# A nanobody against an Ancylostomatidae ubiquitin family protein

The binder covered a largely helical surface, and the loop following it, on a ubiquitin family protein from Ancylostomatidae. This surface mixed valine and threonine side chains with acidic and basic ones.

Target sequence, possibly a single domain: MSDVDDEGVPNISLKVKTTTAAYDVEVKENATVSDVKDVLVTKLNNVEKSLLCLIFSGKILKDHEKLQAHNIGDGMALHLVVRQGQQNRPSQANTTAPSQNTNNSTSNSSQPTVNVTFT

Starting nanobody: QVQLVESGGGLVQPGGSLRLSCAASGFTVRNYAMGWFRQDPGKEREFVAALLNSSGARAYADSVKGRFTISRDNAKNTLYLQMNNPKPEDTAVYYCARNRERRGYLRYYDVGYWGQGTQVTVSS

Predicted starting complex, target first:
């Protein structure tokens, strides 16, 4: 009946703010930054995870970091910046795509967030 | 071989409760982001709730937050939607959904598997 896999780990409630909106996000207290981004993508439904930048106390948070490591707890606020222009919509599902990759997709060591129009 | 079978739909009175079940086979429910969408006749499917696989985080549409609870039973490989205090506007066909891939989030266009749906009707 109850979900026993979730027992023992309390949830925390966060406010995630942009310049235009605020979102309520509920995660486990032992959650990572990536987990918060997953909730945001699910709620927004129209953004790419790689474009989300979460900021707390002037620091850009990295996906693998635990919220606890930054002392982020219940009732606290994070700032969200959604980057623009780093990712286009996926190409059409048909075969009429131009086939040229004009982007420099050689960023295998610098940034994992290369152009995602075709990966 | 992936299958999602919804059950538990039916007629419910406002202020009552109803629990939807989504029995899964061919995969382990905790390994995928899964959720519930609903559809009114003539409209697009809209997000209701999700249980995200790795974090265990729950996301809810604003229209159901505080009234509906998503959960899972890993031993039964089953996802649930507990619908408390339903309102007439919750009347819809409810669909269980699973991501095509093991992503930590669930978006409509990332859904790879749908159940057949179960009708929920809230009397007015």
């Amino acid at each position: 009946m109850s979900d026993v896999d979730d027992e023992g780990v309390p949830n925390i409630s966060l406010k995630v703010k942009t310049t235009t909106a605020a979102y309520d996000v509920e995660v486990k207290e032992n959650a990572t930054v990536s987990d918060v981004k997953d909730v945001l993508v699910t709620k927004l439904n129209n953004v790419e995870k790689s474009l989300l930048c979460l900021i707390f106390s002037g620091k850009i948070l990295k996906d693998h970091e635990k919220l606890q490591a930054h002392n982020i707890g219940d009732g606290m606020a994070l700032h969200l910046v959604v980057r623009q222009g780093q990712q286009n919509r996926p190409s059409q599902a048909n075969t009429t795509a131009p086939s040229q990759n004009t982007n420099n997709s050689t960023s295998n060591s610098s940034q994992p967030t290369v152009n995602v129009t075709f990966t | 071989q992936v299958q999602l079978v919804e059950s538990g739909g039916g007629l419910v009175q406002p202020g009552g409760s109803l629990r939807l079940s989504c029995a899964a086979s061919g995969f382990t429910v905790r390994n995928y982001a899964m959720g519930w969408f609903r559809q009114d006749p003539g409209k697009e499917r809209e997000f209701v709730a999700a249980l995200l696989n790795s974090s265990g985080a729950r996301a809810y549409a604003d229209s159901v937050k505080g009234r509906f609870t998503i959960s899972r039973d890993n031993a039964k490989n089953t996802l649930y939607l507990q619908m408390n205090n339903p309102k007439p506007e919750d009347t819809a066909v409810y669909y269980c959904a699973r991501n095509r891939e093991r992503r930590g989030y669930l978006r409509y266009y990332d859904v790879g598997y749908w159940g057949q749906g179960t009708q929920v009707t809230v009397s007015s």

All structures and binding changes came from computational prediction, not measurement. Numbering runs sequentially along each chain rather than following an antibody scheme.

Initially, the binder's CDR2 lay against target Asp35, Asp38, Val39 and Thr42, while CDR3 reached from target Asp38 to Lys49. Every swap was made in the binder, and each trial was compared with the parent, the best design up to that point.

## CDR2 and CDR3 along the helix and loop

Following Met34→Ile + Ala59→Val in trial 1, the binder was predicted to bind much more strongly. In CDR2, Ala59 had touched only target Thr42, whereas valine also reached Val39 and Lys43 in a shifted pose. Its branched side chain plausibly covered more of the helix's nonpolar surface. CDR1 position 34 made no steady contact either way, although an indirect contribution remained possible. This variant became the parent.

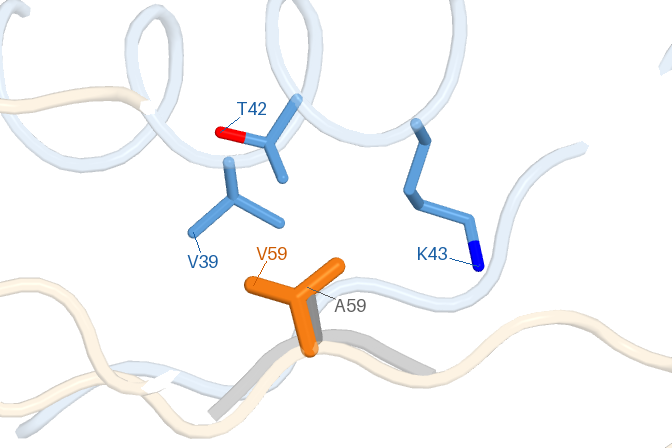
Ala59→Val beside target Val39, Thr42 and Lys43, with the old binder laid onto the new pose, the old side chain gray, the new one orange and target residues blue. Here and below, any dashes link polar atoms that lie close in one sampled model; the text counts only contacts that most of the models share.

In trial 2, Ser54→Pro + Tyr109→Arg was expected to strengthen the complex. Neither original residue had held a steady contact, nor did the CDR2 proline, but Arg109 in CDR3 formed a salt bridge with target Glu48. The pose shifted, and binder Arg58 gained a bridge to target Asp5. Better charge pairing was a likely cause, though proline may also have stiffened its loop. Both swaps were carried forward.

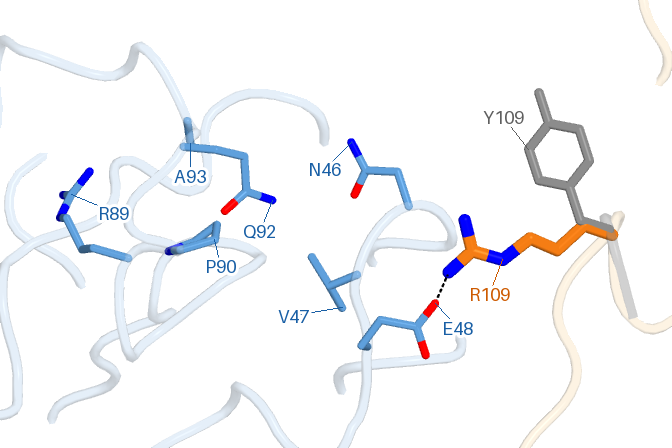
Tyr109→Arg with target Asn46, Val47 and Glu48 among the residues drawn.

When Ser55→Asn + Arg107→Thr was made in trial 3, predicted binding went down. CDR2 position 55 still rested on target Asp35. In CDR3, Thr107 lay against target Val41 and Asn45 but lacked arginine's salt bridge to Glu48 and hydrogen bond to the Val47 backbone, probably being too short and uncharged. Binder Tyr60 and Asp62 also lost their links to target Lys43. The parent was retained.

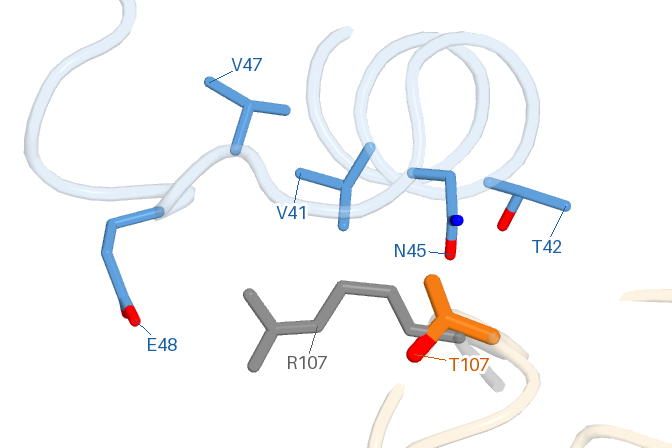
Arg107→Thr near target Val41, Asn45, Val47 and Glu48.

Following Arg30→Ser + Leu52→Val + Val59→Ala + Arg109→Gly in trial 4, modelled binding was much weaker. Ala59 no longer reached target Lys43, Gly109 could not pair with Glu48, and binder Arg58 lost its bridge to target Asp5. Val52 kept leucine's contacts with target Asp38 and Val39, while position 30 had no steady partner. A new backbone hydrogen bond between binder Ser55 and target Lys28 apparently could not offset the reversal of two earlier swaps.

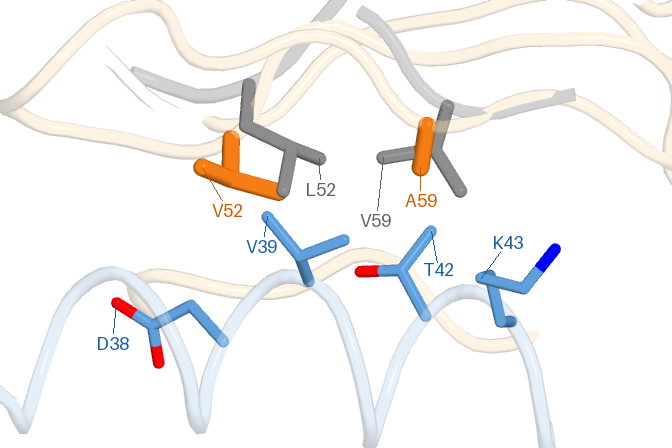
Val59→Ala and Leu52→Val beside target Asp38, Val39, Thr42 and Lys43.

## CDR3 away from the contact surface

In trial 5, Asn99→Pro + Glu101→Gly + Arg103→Leu + Val111→Leu was expected to strengthen the complex. None of these positions steadily touched the target before or after, and binder Tyr60 and Asp62 lost their links to target Lys43. The contacts therefore did not explain the gain, which may have reflected a change in loop shape. All four swaps entered the parent.

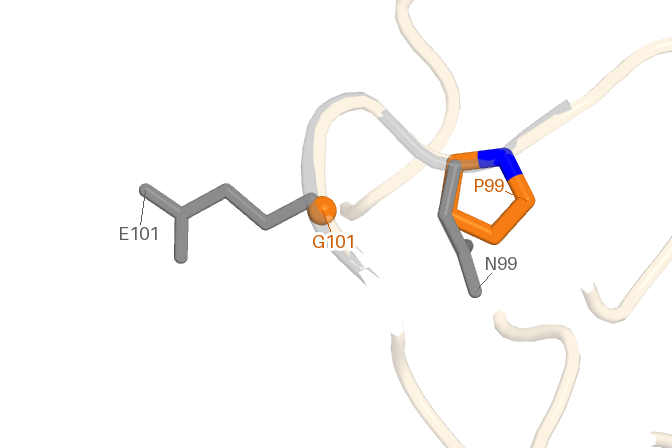
Asn99→Pro and Glu101→Gly, with no target residue close enough to be drawn.

## The central contacts of CDR3 and their CDR2 neighbours

With Tyr105→Asn + Arg107→Asn in trial 6, predicted binding fell sharply. Tyr105 had spanned target Asp38, Val41 and Lys49; asparagine added a hydrogen bond to Asp38 but lost Lys49. Asn107 kept target Val41 and the Val47 backbone bond but lost Asn45 and Glu48, and binder Tyr108 lost its backbone bond to target Asn45. Small amides seemed poor substitutes for a broad ring and a long cation, even though binder Asp62 regained its bridge to target Lys43.

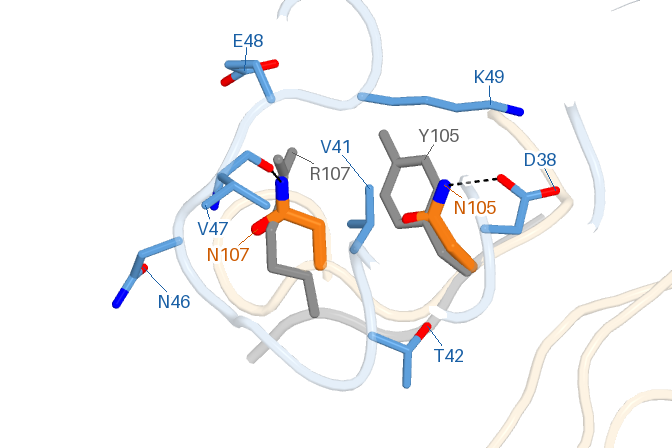
Tyr105→Asn and Arg107→Asn near target Asp38, Val41, Val47, Glu48 and Lys49.

Following Ser55→Thr + Gly104→Leu in trial 7, the binder was predicted to bind more weakly. Ser55 had sat against target Asp35, but in the shifted pose threonine only grazed Asp5, Lys28 and Asp35. Leu104, like glycine, merely brushed target Asp38. The added bulk bought no firm contact and may have disturbed how the loops sat.

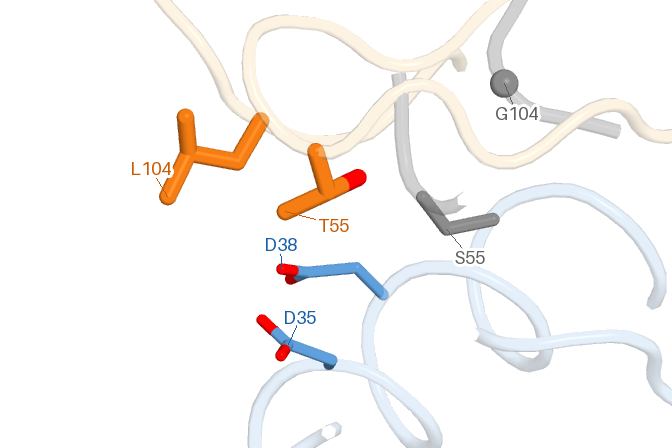
Ser55→Thr and Gly104→Leu beside target Asp35 and Asp38.

In trial 8, Gly56→Asp + Tyr105→Leu was expected to weaken the complex greatly. Leu105 kept target Asp38 and Val41 but not Lys49, suggesting that hydrophobicity alone did not replace the ring. Gly56 had skimmed target Lys28, whereas aspartate lay loosely by Val4, Asp5 and Asp6, a potentially repulsive setting. The pose moved, separating binder Leu52 and Leu106 from their contacts with target Thr42, and binder Arg107 from target Asn45.

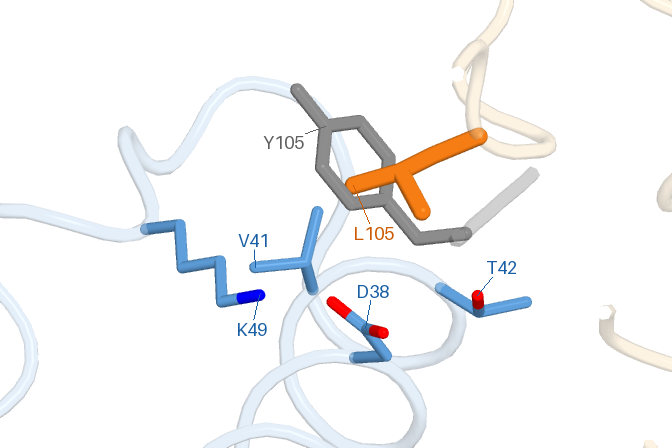
Tyr105→Leu among target Asp38, Val41, Thr42 and Lys49.

When Arg30→Gly + Tyr105→Lys + Leu106→Phe + Arg107→Ile was made in trial 9, computed binding dropped steeply and the pose changed. Lys105 formed a salt bridge with target Asp38 but sat near the like charge of Lys49, which probably worked against it. Phe106 lacked leucine's backbone hydrogen bond to target Thr42, and Ile107 retained only Val41. Gly30 gave up faint contacts with target Asp3 and Asp5, while binder Asp62 recovered its bridge to target Lys43.

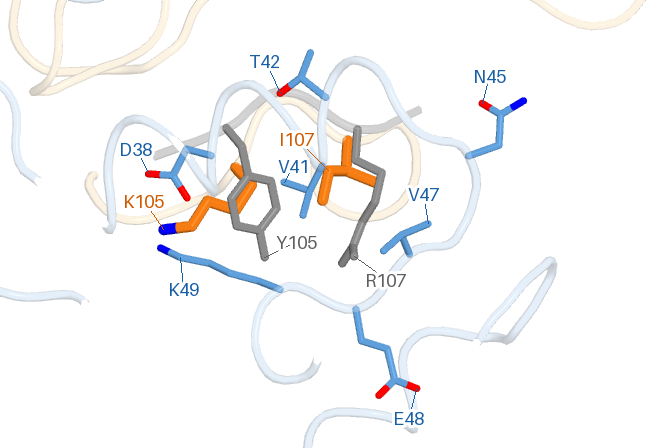
Tyr105→Lys and Arg107→Ile near target Asp38, Val41, Glu48 and Lys49.

Following Ala57→Phe + Tyr105→His in trial 10, predicted binding was far weaker. Ala57 had only brushed target Glu26 and Val39, whereas phenylalanine pressed against Val27, Lys28, Ala31, Asp35 and Val39. His105 kept target Val41 and hydrogen-bonded to Asp38, but its smaller ring missed Lys49. In the altered pose, binder Leu52 left target Thr42 and binder Asp62 paired with target Lys43. Broader contact in CDR2 thus did not ensure a better complex.

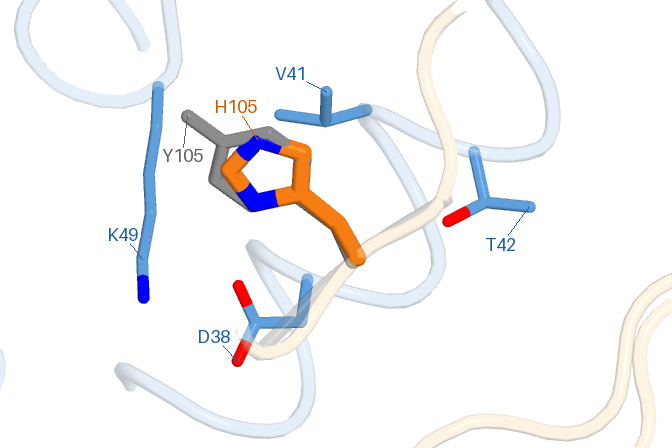
Tyr105→His beside target Asp38, Val41, Thr42 and Lys49.

In trial 11, Tyr105→Asp + Leu106→Val was expected to weaken the complex severely. No reliable pose emerged, so the new contacts could not be read. In the parent's arrangement, aspartate would have put a negative charge beside target Asp38, and β-branched valine might have disturbed the backbone bond to target Thr42.

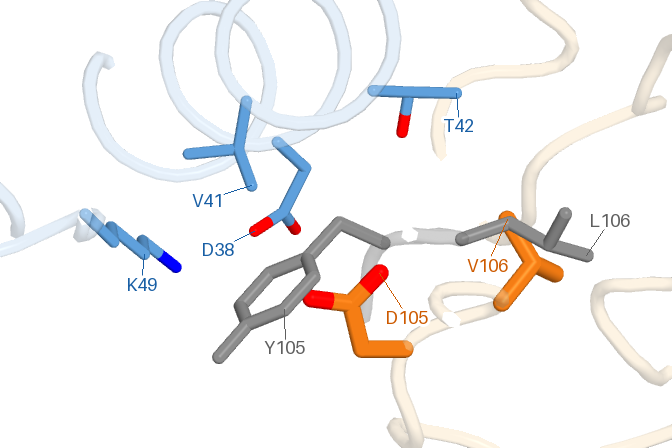
Tyr105→Asp and Leu106→Val with target Asp38, Val41, Thr42 and Lys49.

With Gly56→Ser + Arg107→Tyr in trial 12, modelled binding went down markedly. Tyr107 lay along target Val41, Asn45, Asn46 and Val47, but made neither the Glu48 salt bridge nor the Val47 backbone bond. Position 56 traded a glancing contact with target Lys28 for one with Asp5. Size alone appeared insufficient at position 107.

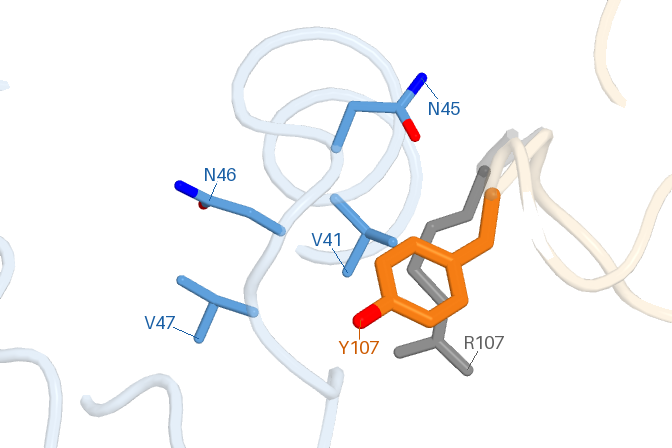
Arg107→Tyr near target Val41, Asn45, Asn46 and Val47, with the old binder laid onto the new pose.

## The helix face and the loop backbone

Following Leu52→Asp + Ser55→Val + Val59→Gly + Gly104→Arg in trial 13, the binder was predicted to bind much more weakly, and it could not be placed with confidence. In the parent, Leu52 and Val59 had together covered target Val39 and Thr42, Ser55 had met Asp35, and Gly104 had grazed Asp38. Removing that nonpolar cover while putting a carboxylate near target Asp38 was a plausible cause.

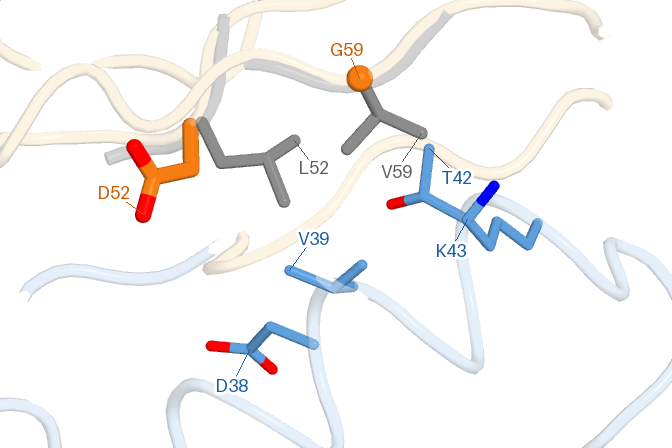
Leu52→Asp and Val59→Gly near target Asp38, Val39, Thr42 and Lys43, with the variant laid onto the parent's pose.

In trial 14, Tyr105→Thr + Tyr108→Ser was expected to weaken the complex substantially. Ser108 preserved the backbone hydrogen bond to target Asn45 and added another bond to it. Thr105, however, held only target Val41, and binder Leu52 and Leu106 lost their contacts with target Thr42. The missing ring at position 105 was the likelier cause.

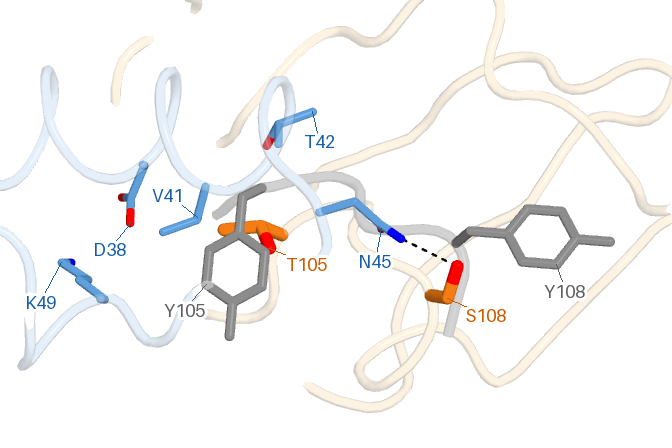
Tyr105→Thr and Tyr108→Ser beside target Asp38, Val41, Thr42, Asn45 and Lys49.

When Leu52→Ala + Leu106→Ser was made in trial 15, predicted binding fell heavily, leaving no dependable pose. Alanine was probably too small to cover target Asp38, Val39 and Thr42 as Leu52 had. Serine could in principle keep the backbone bond to target Thr42, so the Leu106 side chain may have had a supporting role, though the two effects were inseparable.

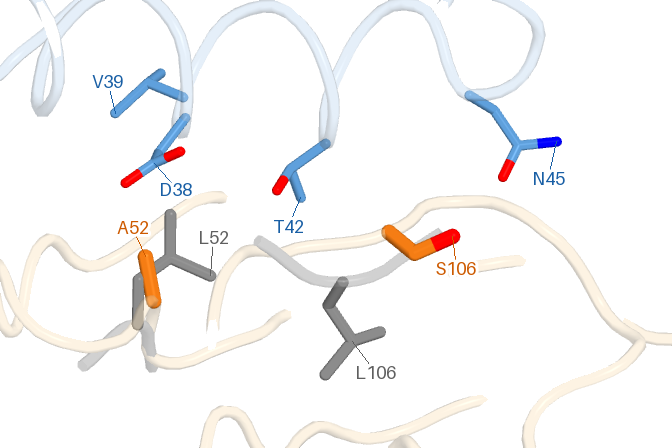
Leu52→Ala and Leu106→Ser near target Asp38, Val39, Thr42 and Asn45, with the variant laid onto the parent's pose.

Following Ser55→Ala + Tyr108→Pro in trial 16, computed binding was much weaker. Ala55 still touched target Asp35, but Pro108 lost the backbone hydrogen bond to Asn45 and only skimmed that residue. Proline lacks an amide hydrogen and restricts the backbone, either of which could explain the lost bond. The pose shifted, bringing binder Arg30 against target Asp5.

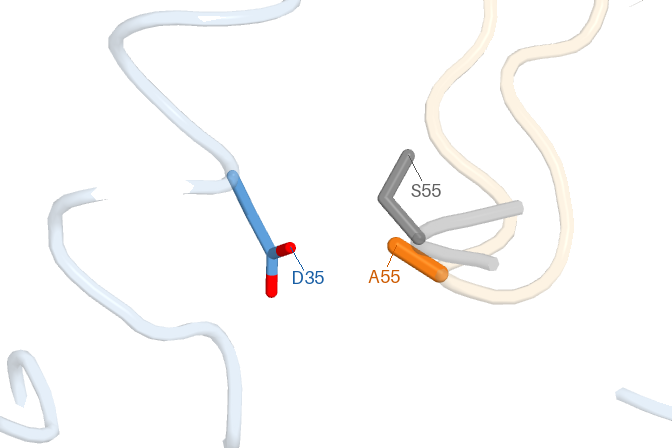
Ser55→Ala beside target Asp35.

In trial 17, Leu52→Ile + Arg107→Ser was expected to weaken the complex greatly. Isoleucine kept leucine's contacts with target Asp38, Val39 and Thr42, whereas Ser107 had no steady partner. As the pose moved, binder Arg109 also lost target Glu48. The loss of both salt bridges pointed toward position 107.

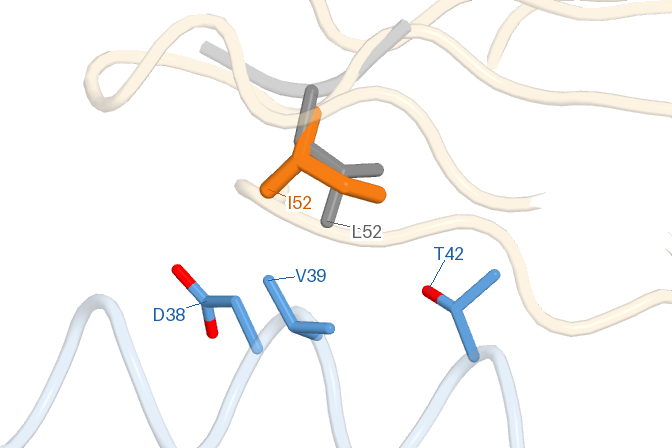
Leu52→Ile beside target Asp38, Val39 and Thr42, with the old binder laid onto the new pose.

## The interface as a whole

The best design came from trial 5 and carried Met34→Ile + Ser54→Pro + Ala59→Val + Asn99→Pro + Glu101→Gly + Arg103→Leu + Tyr109→Arg + Val111→Leu. It was predicted to bind far more strongly than the starting nanobody, with a confidently modelled interface.

Best design: QVQLVESGGGLVQPGGSLRLSCAASGFTVRNYAIGWFRQDPGKEREFVAALLNPSGARVYADSVKGRFTISRDNAKNTLYLQMNNPKPEDTAVYYCARPRGRLGYLRYRDLGYWGQGTQVTVSS

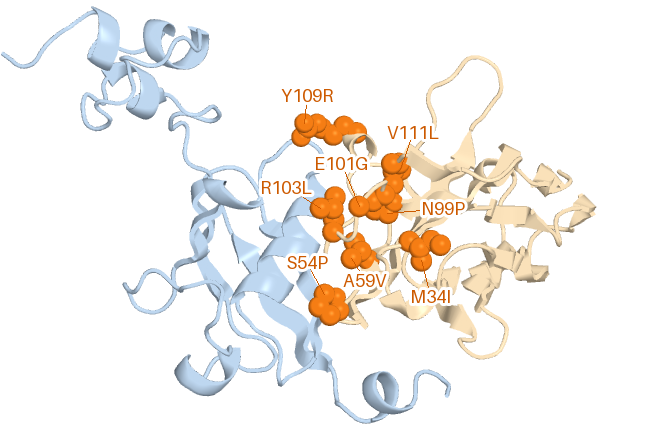
The final complex, with the target pale blue, the binder pale orange and side chains that differ from the start as orange spheres.

Every trial combined swaps, so preferences at single positions remained inferences. On the helix, the predictions favored nonpolar cover of target Val39 and Thr42 by binder Leu52 and Val59, with framework Phe47 also on Thr42 and a small Ser55 beside target Asp35. They favored tyrosine at binder position 105, spanning target Asp38, Val41 and Lys49. At the loop, they favored long, positive side chains, binder Arg107 and Arg109, against target Glu48, with Arg107 also bonding to the Val47 backbone. Binder positions 106 and 108 supplied backbone hydrogen bonds to target Thr42 and Asn45.

The predictions argued against smaller or charged replacements for binder Tyr105, neutral residues at 107, proline at 108, and stripping nonpolar bulk from 52 and 59. An extra hydrogen bond or a wider contact elsewhere did not make up for disturbing this core.